Changing an antibody against an LprI family protein, step by step

The starting design is an antibody Fv, a pair of heavy-chain and light-chain variable domains, seated against helices and loops of a lysozyme inhibitor LprI family protein from Neisseriaceae. All structures and binding effects here come from computation, and experiments might disagree.

Target, possibly one domain of the protein: MFALSLSAPARAYDVEIYVDPRCKGLEGIDLADCSFHLREKAEADMKKLYRRAKAYTARKRHLRESQKLWEKFAQYECASQSLSSYAAIDFSFCYVRKMQHREKEIRRMYLYGADE

Starting design: VH: EVQLVESGPALVKPTQTLTLTCSFSGFSLNRYGDIVSWIRQPPGKALEWLALIEYGISPDYITYSSSLKTRLTISKDTSKSQVVLTMTNMDPVDTATYYCARVFYIRDPNAYDFTLWGRGTLVTVSS VL: QPVLTQPPSASGTPGQRVTISCSGSSSNIGSNGVSWYQQVPGTAPKLLIYGNSKRRSGVPDRFSGSKSATSASLAISGLQSEDEADYYCAAYDNSLNAPSVFGGGTKLTVL

In silico complex, binder last:
Amino acid sequence: MFALSLSAPARAYDVEIYVDPRCKGLEGIDLADCSFHLREKAEADMKKLYRRAKAYTARKRHLRESQKLWEKFAQYECASQSLSSYAAIDFSFCYVRKMQHREKEIRRMYLYGADE
Amino acid sequence: EVQLVESGPALVKPTQTLTLTCSFSGFSLNRYGDIVSWIRQPPGKALEWLALIEYGISPDYITYSSSLKTRLTISKDTSKSQVVLTMTNMDPVDTATYYCARVFYIRDPNAYDFTLWGRGTLVTVSS
Amino acid sequence: QPVLTQPPSASGTPGQRVTISCSGSSSNIGSNGVSWYQQVPGTAPKLLIYGNSKRRSGVPDRFSGSKSATSASLAISGLQSEDEADYYCAAYDNSLNAPSVFGGGTKLTVL
């Protein structure tokens, strides 16, 4: 069961938090807002890319099923790395980076030769 | 940009069930850290927290005001970007402006912060 | 009855410093972070202060929050007419397992 607010009395670890350069200099709630904005922008970009790949590829079922599995994997992995007092921020930055890497994979595997 | 908008009936008769919808944009309530809550405010009176739903990988985390728990149900429909609050057996004392809000949780110091509120919807309970 | 106790009203003249108190217990303010909300009449509340003393972006630095034991305080220096609003403190309550309990609110009047 993975929800932020289900925390047992275990304290957040004092770990250095990764901060995306686009949110540099922000703290607390302002940093959270920035991280959520970046995540939502990246999700919109992924959705657009996915629709383009779906229209182009002959391997539509491979794209669909791999994306489902990737989304589940990425959420579990990023939740596992969310260790600070601001775990939702940790998650958002992790997920943005996962999406950026996944976009490169989608372009390579499903859009090869699409933009000549 | 994150936005939340409440909708539902302006007038409800005593004993009826109230159903309110929070339509939101700018997040999906489908990722770790996504939280929505309902709060109400009777005219001229203080804010009262009602219910909260937080995305859980499986299942979502839901909590209700202890005094209203038996009357409240919160649910979500992520395909519509909506959260729904149902409150049974309405009474004139339940007349209030009802808000939905986006929430950010901090582990230390422990707090739920209502970072963005909808404009609210007034529900009057009267014969 | 609100779990957190605030004075029902406060007042000051422009330029003065006003303090709004919030009294709780070890199960809420004593153990958890305190937040402050401003509500201009006819509008939704907005978050001013979180984590006891941190200001949200866009909140003037004349607003400050503090906490001592089971009590919290919101201070407004250099009082301005636009500060006229209702102010609510809030905290998680361990005994009620409530994500937020609110104070009764303080109506601030700028004379």
């Amino acid at each position: 069961m993975f929800a932020l607010s289900l925390s047992a009395p275990a304290r957040a670890y004092d770990v250095e938090i990764y901060v995306d350069p686009r949110c540099k200099g922000l703290e607390g709630i302002d940093l959270a807002d920035c991280s959520f904005h970046l995540r939502e922008k990246a999700e919109a970009d992924m959705k657009k890319l996915y629709r383009r790949a779906k229209a182009y590829t002959a391997r539509k079922r491979h794209l669909r099923e791999s994306q489902k599995l990737w989304e589940k994997f990425a959420q579990y992995e990023c939740a596992s790395q969310s260790l600070s007092s601001y775990a939702a921020i940790d998650f958002s930055f992790c997920y943005v980076r996962k999406m950026q890497h996944r976009e490169k994979e989608i372009r390579r595997m499903y859009l090869y030769g699409a933009d000549e | 940009e994150v936005q939340l908008v409440e909708s539902g009936p302006a007038l409800v008769k005593p004993t009826q069930t109230l159903t309110l919808t929070c339509s939101f944009s700018g997040f999906s309530l489908n990722r770790y850290g996504d939280i929505v809550s309902w709060i109400r405010q009777p005219p001229g009176k203080a804010l009262e927290w009602l219910a909260l739903i937080e995305y859980g990988i499986s299942p979502d985390y839901i909590t209700y005001s202890s005094s209203l728990k038996t009357r409240l149900t919160i649910s979500k429909d992520t395909s519509k970007s909506q959260v729904v609050l149902t409150m049974t057996n309405m009474d004139p004392v339940d007349t209030a402006t009802y808000y939905c809000a986006r929430v950010f949780y901090i582990r230390d110091p422990n707090a739920y912060d209502f970072t963005l509120w909808g404009r609210g919807t007034l529900v009057t309970v009267s014969s | 009855q609100p779990v957190l106790t605030q004075p029902p009203s406060a007042s000051g003249t422009p330029g003065q410093r006003v303090t709004i108190s919030c009294s709780g217990s070890s199960s809420n303010i004593g153990s958890n972070g305190v937040s402050w909300y401003q509500q201009v009449p006819g509008t939704a509340p907005k978050l001013l202060i979180y984590g006891n003393s941190k200001r949200r972006s866009g909140v003037p630095d004349r607003f400050s929050g503090s906490k001592s034991a089971t009590s919290a305080s919101l201070a407004i220096s250099g009082l301005q007419s636009e500060d006229e609003a209702d102010y609510y403190c809030a905290a998680y309550d361990n005994s009620l397992n409530a994500p937020s309990v609110f104070g009764g609110g303080t109506k601030l009047t700028v004379l």

Numbering runs sequentially along each chain, without an antibody numbering scheme. The heavy chain's CDR-H1 loop lies across the target's R39, E43 and F91, and CDR-H2 reaches Q75 and Y76. CDR-H3 covers the target's F36 and its loop from S82 to Y86, while the light chain meets the stretch from G28 to D33. The starting design is the first running best.

Step 1. Heavy-chain R107 in CDR-H3 rests against the target's A12 and S85 and hydrogen-bonds to the backbone of S82 and S85. What does R107→P do?

Result: The modelled interface deteriorates, and the change is dropped. Proline touches the target's S85 and Y86 but makes neither bond. It lacks both a backbone NH and a polar side chain, which probably leaves it ill suited to this loop.

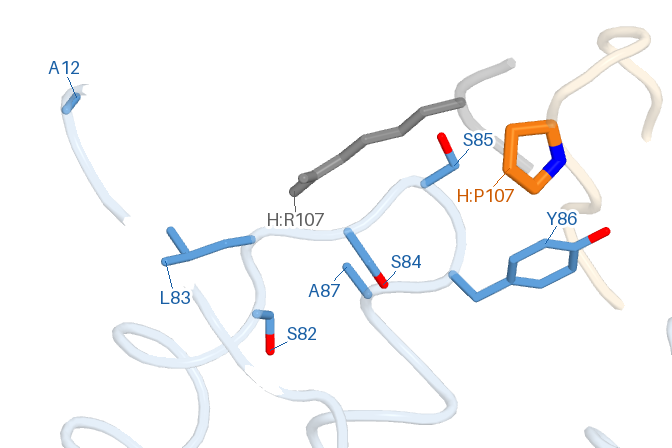
Heavy-chain R107→P beside target A12 and S82 to A87, with the old side chain gray, the new one orange and target residues blue. Only one of the repeated predictions is pictured each time, with dashes for its possible hydrogen bonds; the discussion ignores those that don't recur across predictions.

Step 2. Heavy-chain Y55 in CDR-H2 hydrogen-bonds to the target's Q75, and heavy-chain F104 in CDR-H3 sits among I29, A32, F36, Y86, A88 and I89. What follows from Y55→R with F104→P?

Result: The predicted effect is strongly negative, and both are discarded. The antibody can no longer be placed reliably, so there are no contacts to read. Proline may distort CDR-H3, but either change could be responsible.

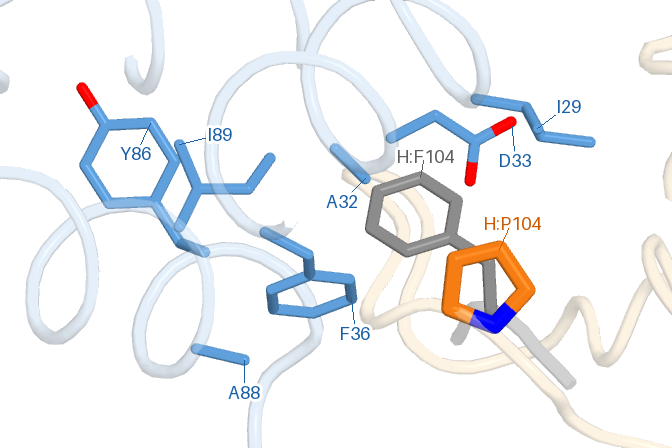
Heavy-chain F104→P with target I29, A32, F36, Y86, A88 and I89.

Step 3. Heavy-chain G26 in CDR-H1 only grazes the target's E40. How does G26→R fare?

Result: Predicted affinity increases, making this the running best. Arginine lies against the target's E40, and the backbones of heavy-chain N30 and Y32 gain hydrogen bonds to Q75, though heavy-chain I57 loses one to F2. A long, positive side chain plausibly suits the acidic neighbour, although no salt bridge appears.

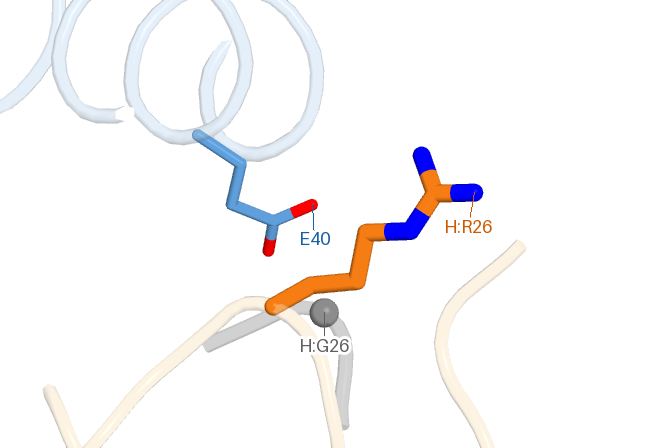
Heavy-chain G26→R beside target E40.

Step 4. Light-chain R56 in CDR-L2 leans on the target's I29 and forms a salt bridge with D33. What happens with R56→L?

Result: The modelled interface deteriorates sharply, so arginine stays. Leucine still touches the target's I29 but cannot pair with D33. The missing charge is the likely cause.

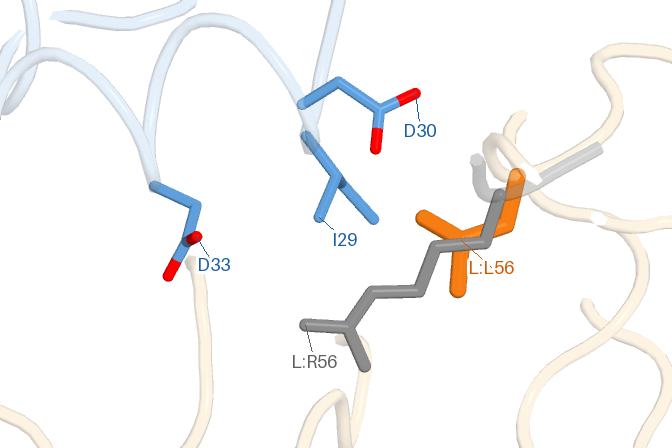
Light-chain R56→L with target I29, D30 and D33.

Step 5. Heavy-chain F104 occupies the largely hydrophobic patch around the target's I29 and F36, while heavy-chain Y105 touches L4 and S5. What about F104→L with Y105→R?

Result: The predicted effect is positive, and both join G26→R in the running best. Leucine keeps the target's I29, A32, F36 and Y86 but gives up A88 and I89, and arginine merely brushes S85. Heavy-chain R31, Y32 and R107 gain contact with the target's F91, A87 and Y13 respectively. The antibody may settle better as it releases the target's N-terminal segment, but neither change can be credited alone.

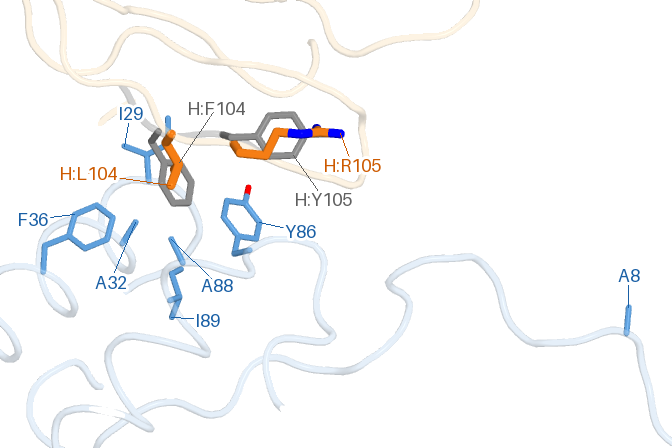
Heavy-chain F104→L and Y105→R with target I29, A32, F36, Y86, A88 and I89.

Step 6. Heavy-chain Y55 touches and hydrogen-bonds to the target's Q75. Light-chain Y50, a framework residue, lies against G28 and I29 and bonds to the I29 backbone. What comes of Y55→W with Y50→W?

Result: Predicted affinity decreases, and both tyrosines remain. Heavy-chain W55 still touches the target's Q75, and light-chain W50 extends to E27 and Y86, but both hydrogen bonds vanish. The extra surface apparently does not repay their loss.

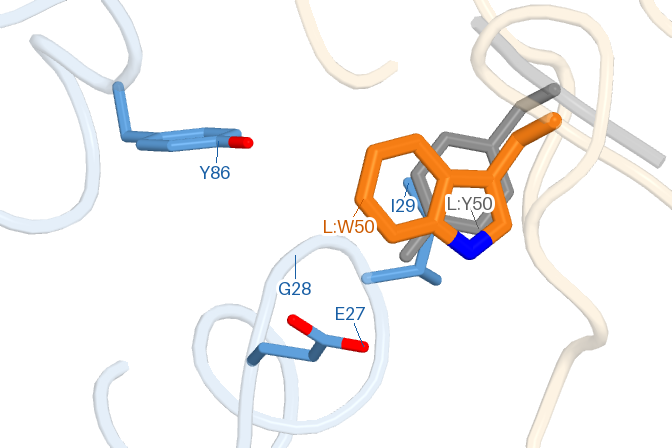
Light-chain Y50→W with target E27, G28, I29 and Y86.

Step 7. Heavy-chain R26 contacts the target's E40, and heavy-chain D34, also in CDR-H1, forms a salt bridge with R39. What is the effect of R26→K with D34→E?

Result: Predicted affinity is about the same, and the running best stands. Lysine keeps the contact and glutamate keeps the bridge. Each preserves its charge, which may matter more here than exact shape.

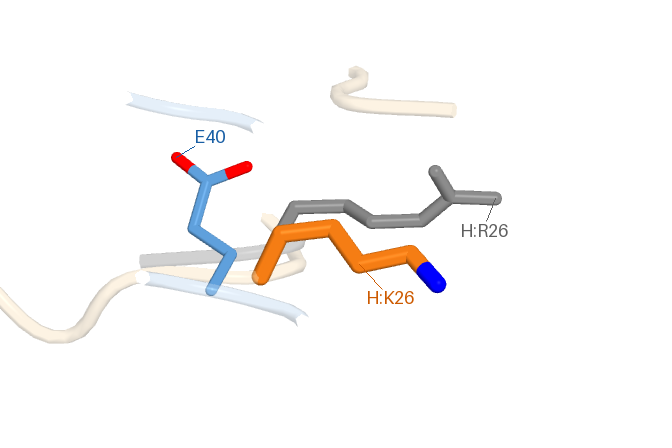
Heavy-chain R26→K beside target E40.

Step 8. Heavy-chain R31 in CDR-H1 touches the target's R39, Q75, F91 and Y95, forming a salt bridge with E43 and a hydrogen bond with Y95. Heavy-chain G33 just reaches A88. How do R31→T and G33→I fare together?

Result: The predicted effect is strongly negative, and the pair is rejected. The antibody shifts, with threonine making no lasting contact and isoleucine pressing on the target's A87, A88 and F91. Losing arginine's reach and charge could explain this, as could adding bulk where glycine sat.

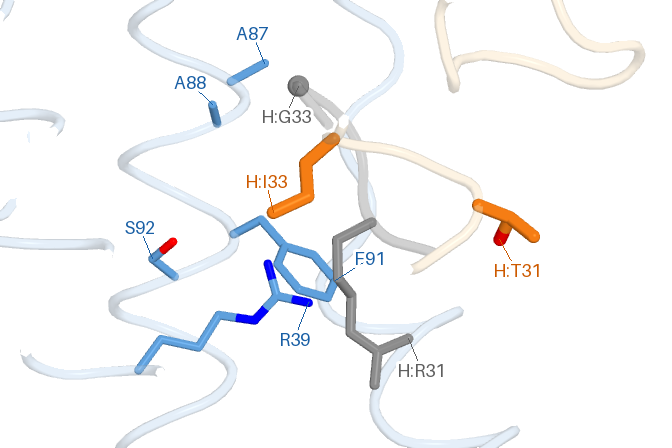
Heavy-chain R31→T and G33→I with target R39, A87, A88 and F91, the old binder laid onto the new pose.

Step 9. Heavy-chain F27 in CDR-H1 has only a glancing contact with the target's R39. What does F27→T do?

Result: The modelled interface is about as good as before, and the change is not kept. Threonine skims the target's R39 and E43, suggesting that this position contributes little directly. Heavy-chain N30 and Y55 lose their bonds to the target's Q75, so such losses need not be costly.

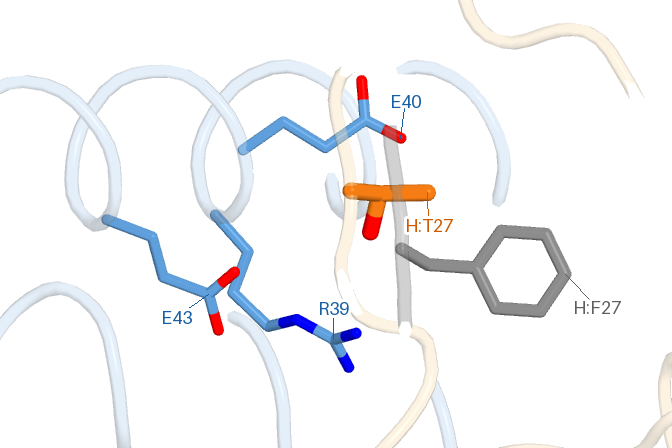
Heavy-chain F27→T near target R39, E40 and E43.

Step 10. Heavy-chain I57 in CDR-H2 rests on the target's Q75 and Y76, and light-chain Y50 holds G28 and I29. What follows from I57→Q with Y50→V?

Result: Predicted affinity decreases steeply, and neither is retained. Glutamine keeps only the target's Y76, while valine touches I29 without a hydrogen bond. Both sites lose contact, and either could account for the decline.

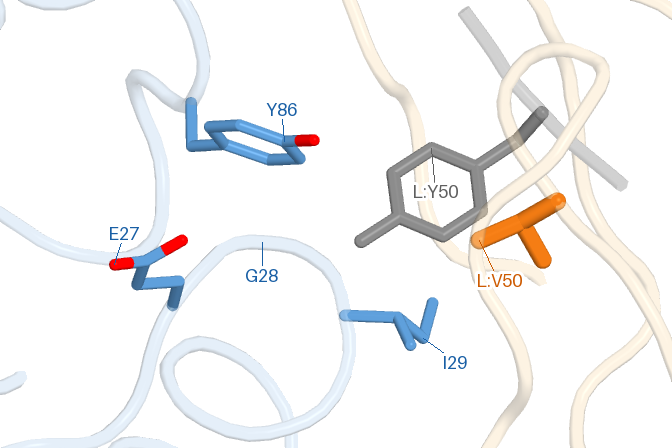
Light-chain Y50→V with target E27, G28, I29 and Y86.

Step 11. Light-chain Y50 sets its ring against the target's G28 and I29 and bonds to the I29 backbone. What happens with Y50→F alone?

Result: The modelled interface deteriorates greatly, so tyrosine stays. Phenylalanine keeps both ring contacts but loses the bond, and a new salt bridge from heavy-chain D108 to the target's R11 does not compensate. Only a hydroxyl has been removed, which points to its hydrogen bond as important.

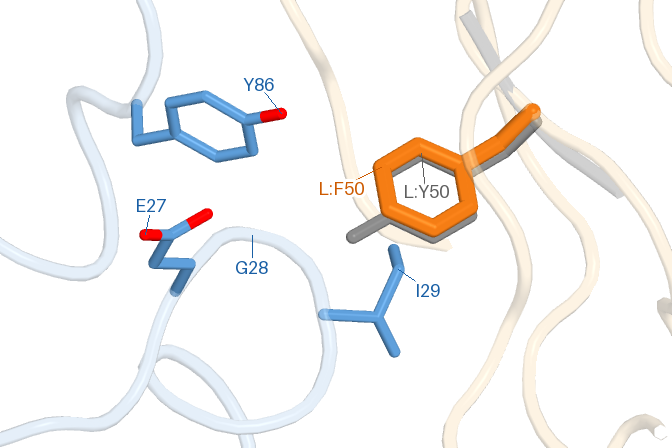
Light-chain Y50→F with target E27, G28, I29 and Y86.

Step 12. Near light-chain Y50 and its hold on the target's G28 and I29, light-chain S57 in CDR-L2 bonds through its backbone to D30. What about Y50→G with S57→A?

Result: The predicted effect is strongly negative, and both are set aside. Alanine preserves the backbone bond and touches the target's D30, whereas glycine scarcely reaches I29. Given step 11, losing tyrosine is the likelier cause.

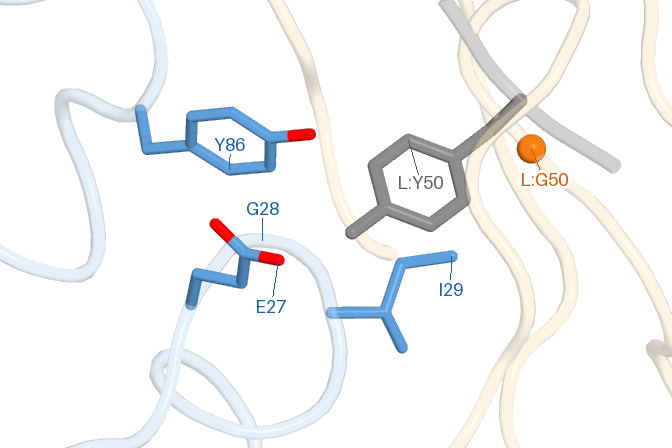
Light-chain Y50→G with target E27, G28, I29 and Y86.

Step 13. Heavy-chain Y32 in CDR-H1 nestles among the target's A79, S82, A87 and F91, with a backbone hydrogen bond to Q75. How does Y32→R fare?

Result: Predicted affinity decreases markedly, and tyrosine is kept. Arginine bonds to the target's S82 and A79 backbone and still touches F91, but loses A87 and the Q75 bond. This mostly nonpolar site seems to prefer a ring to a flexible, charged chain, even one offering new hydrogen bonds.

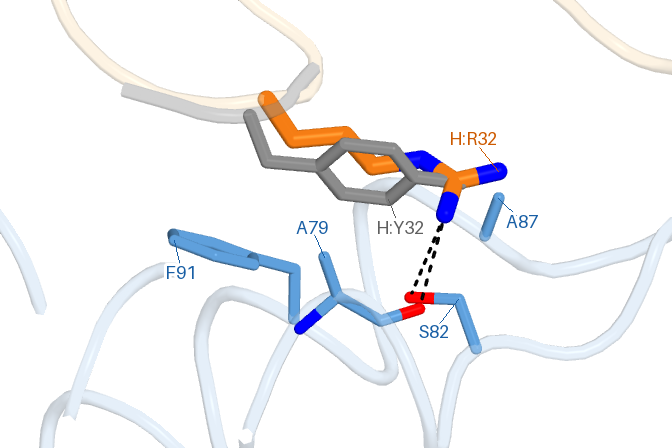
Heavy-chain Y32→R with target A79, S82, A87 and F91.

Step 14. In CDR-H3, heavy-chain R105 brushes the target's S85, while heavy-chain D108 touches Y13 and bonds through its backbone to S85. What comes of R105→L with D108→Y?

Result: The modelled interface deteriorates severely, leaving the running best in place. Leucine finds the target's L4, but tyrosine only skims P9 and S85, losing Y13 and the bond. Heavy-chain R107 gains a backbone bond to the target's S85 but loses its bond to S82. Together the changes may reshape CDR-H3.

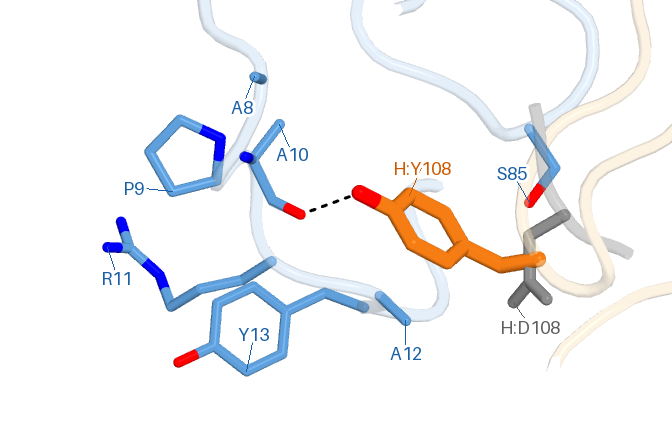
Heavy-chain D108→Y with target P9, Y13 and S85.

Step 15. Heavy-chain N30 in CDR-H1 bonds to the target's Q75 through its backbone, and heavy-chain Y55 both touches and bonds to it. What is the effect of N30→Q with Y55→R?

Result: The predicted effect is negative, so neither is carried forward. Glutamine hardly meets the target's Q75, arginine has no consistent partner, and heavy-chain Y32 loses its Q75 bond too. This broad retreat from Q75 may explain the decline.

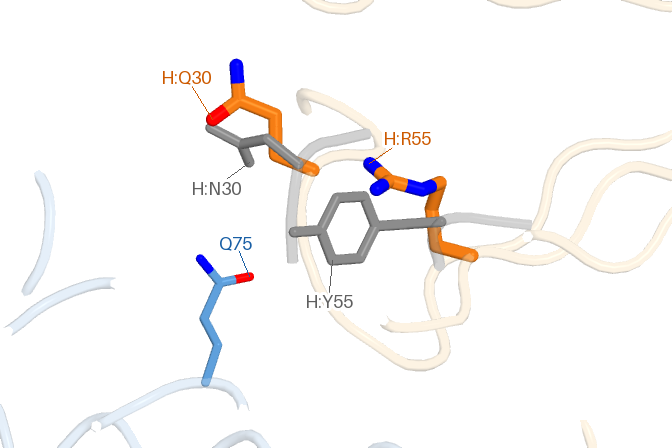
Heavy-chain N30→Q and Y55→R beside target Q75.

Step 16. Heavy-chain D108 engages the target's Y13 and S85, and light-chain Y50 engages G28 and I29. What do D108→L and Y50→V do together?

Result: Predicted affinity decreases sharply, and both are dropped. Leucine keeps the target's Y13 but loses the S85 bond, and valine makes no stable contact. Removing the tyrosine hydroxyl could suffice to explain this, so the effect of D108→L remains unclear.

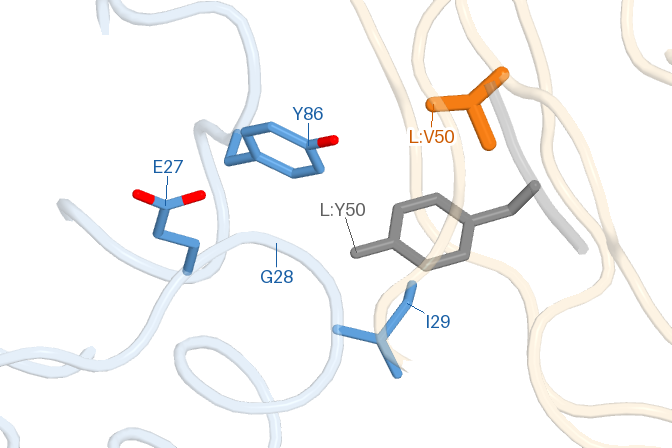
Light-chain Y50→V with target E27, G28, I29 and Y86.

The best design overall comes from step 5 and carries heavy-chain G26→R, F104→L and Y105→R. Its interface is confidently modelled, and its predicted affinity exceeds that of the start.

Final design: VH: EVQLVESGPALVKPTQTLTLTCSFSRFSLNRYGDIVSWIRQPPGKALEWLALIEYGISPDYITYSSSLKTRLTISKDTSKSQVVLTMTNMDPVDTATYYCARVLRIRDPNAYDFTLWGRGTLVTVSS VL: QPVLTQPPSASGTPGQRVTISCSGSSSNIGSNGVSWYQQVPGTAPKLLIYGNSKRRSGVPDRFSGSKSATSASLAISGLQSEDEADYYCAAYDNSLNAPSVFGGGTKLTVL

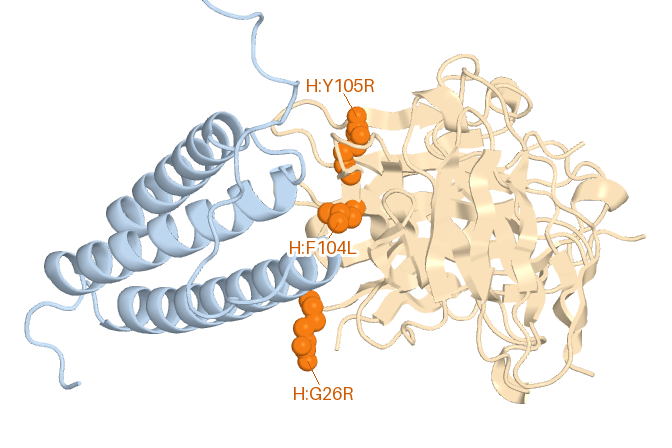
The whole final complex, with the target pale blue, the binder pale orange and side chains that differ from the start as orange spheres.

For this target, the predictions most clearly favor tyrosine at light-chain 50, bonding to the target's I29 backbone, arginine at light-chain 56, pairing with D33, and tyrosine at heavy-chain 32, against A79, A87 and F91. They also favor a long, positive side chain at heavy-chain 26 beside the target's E40, and arginine over proline at heavy-chain 107 along the S82 to Y86 loop.

Support from paired changes is less certain. It favors heavy-chain R31 facing the target's E43 and Y95, an acidic residue at heavy-chain 34 facing R39, and heavy-chain N30, Y55 and I57 around Q75. In CDR-H3 it favors leucine at 104 on the target's I29 and F36 patch, together with arginine at 105 and aspartate at 108.

The predictions argue against proline at the tested CDR-H3 positions, removing the light chain's hydroxyl or salt bridge, and placing a charge at heavy-chain 32. They also caution against trading a well-placed hydrogen bond for a larger ring.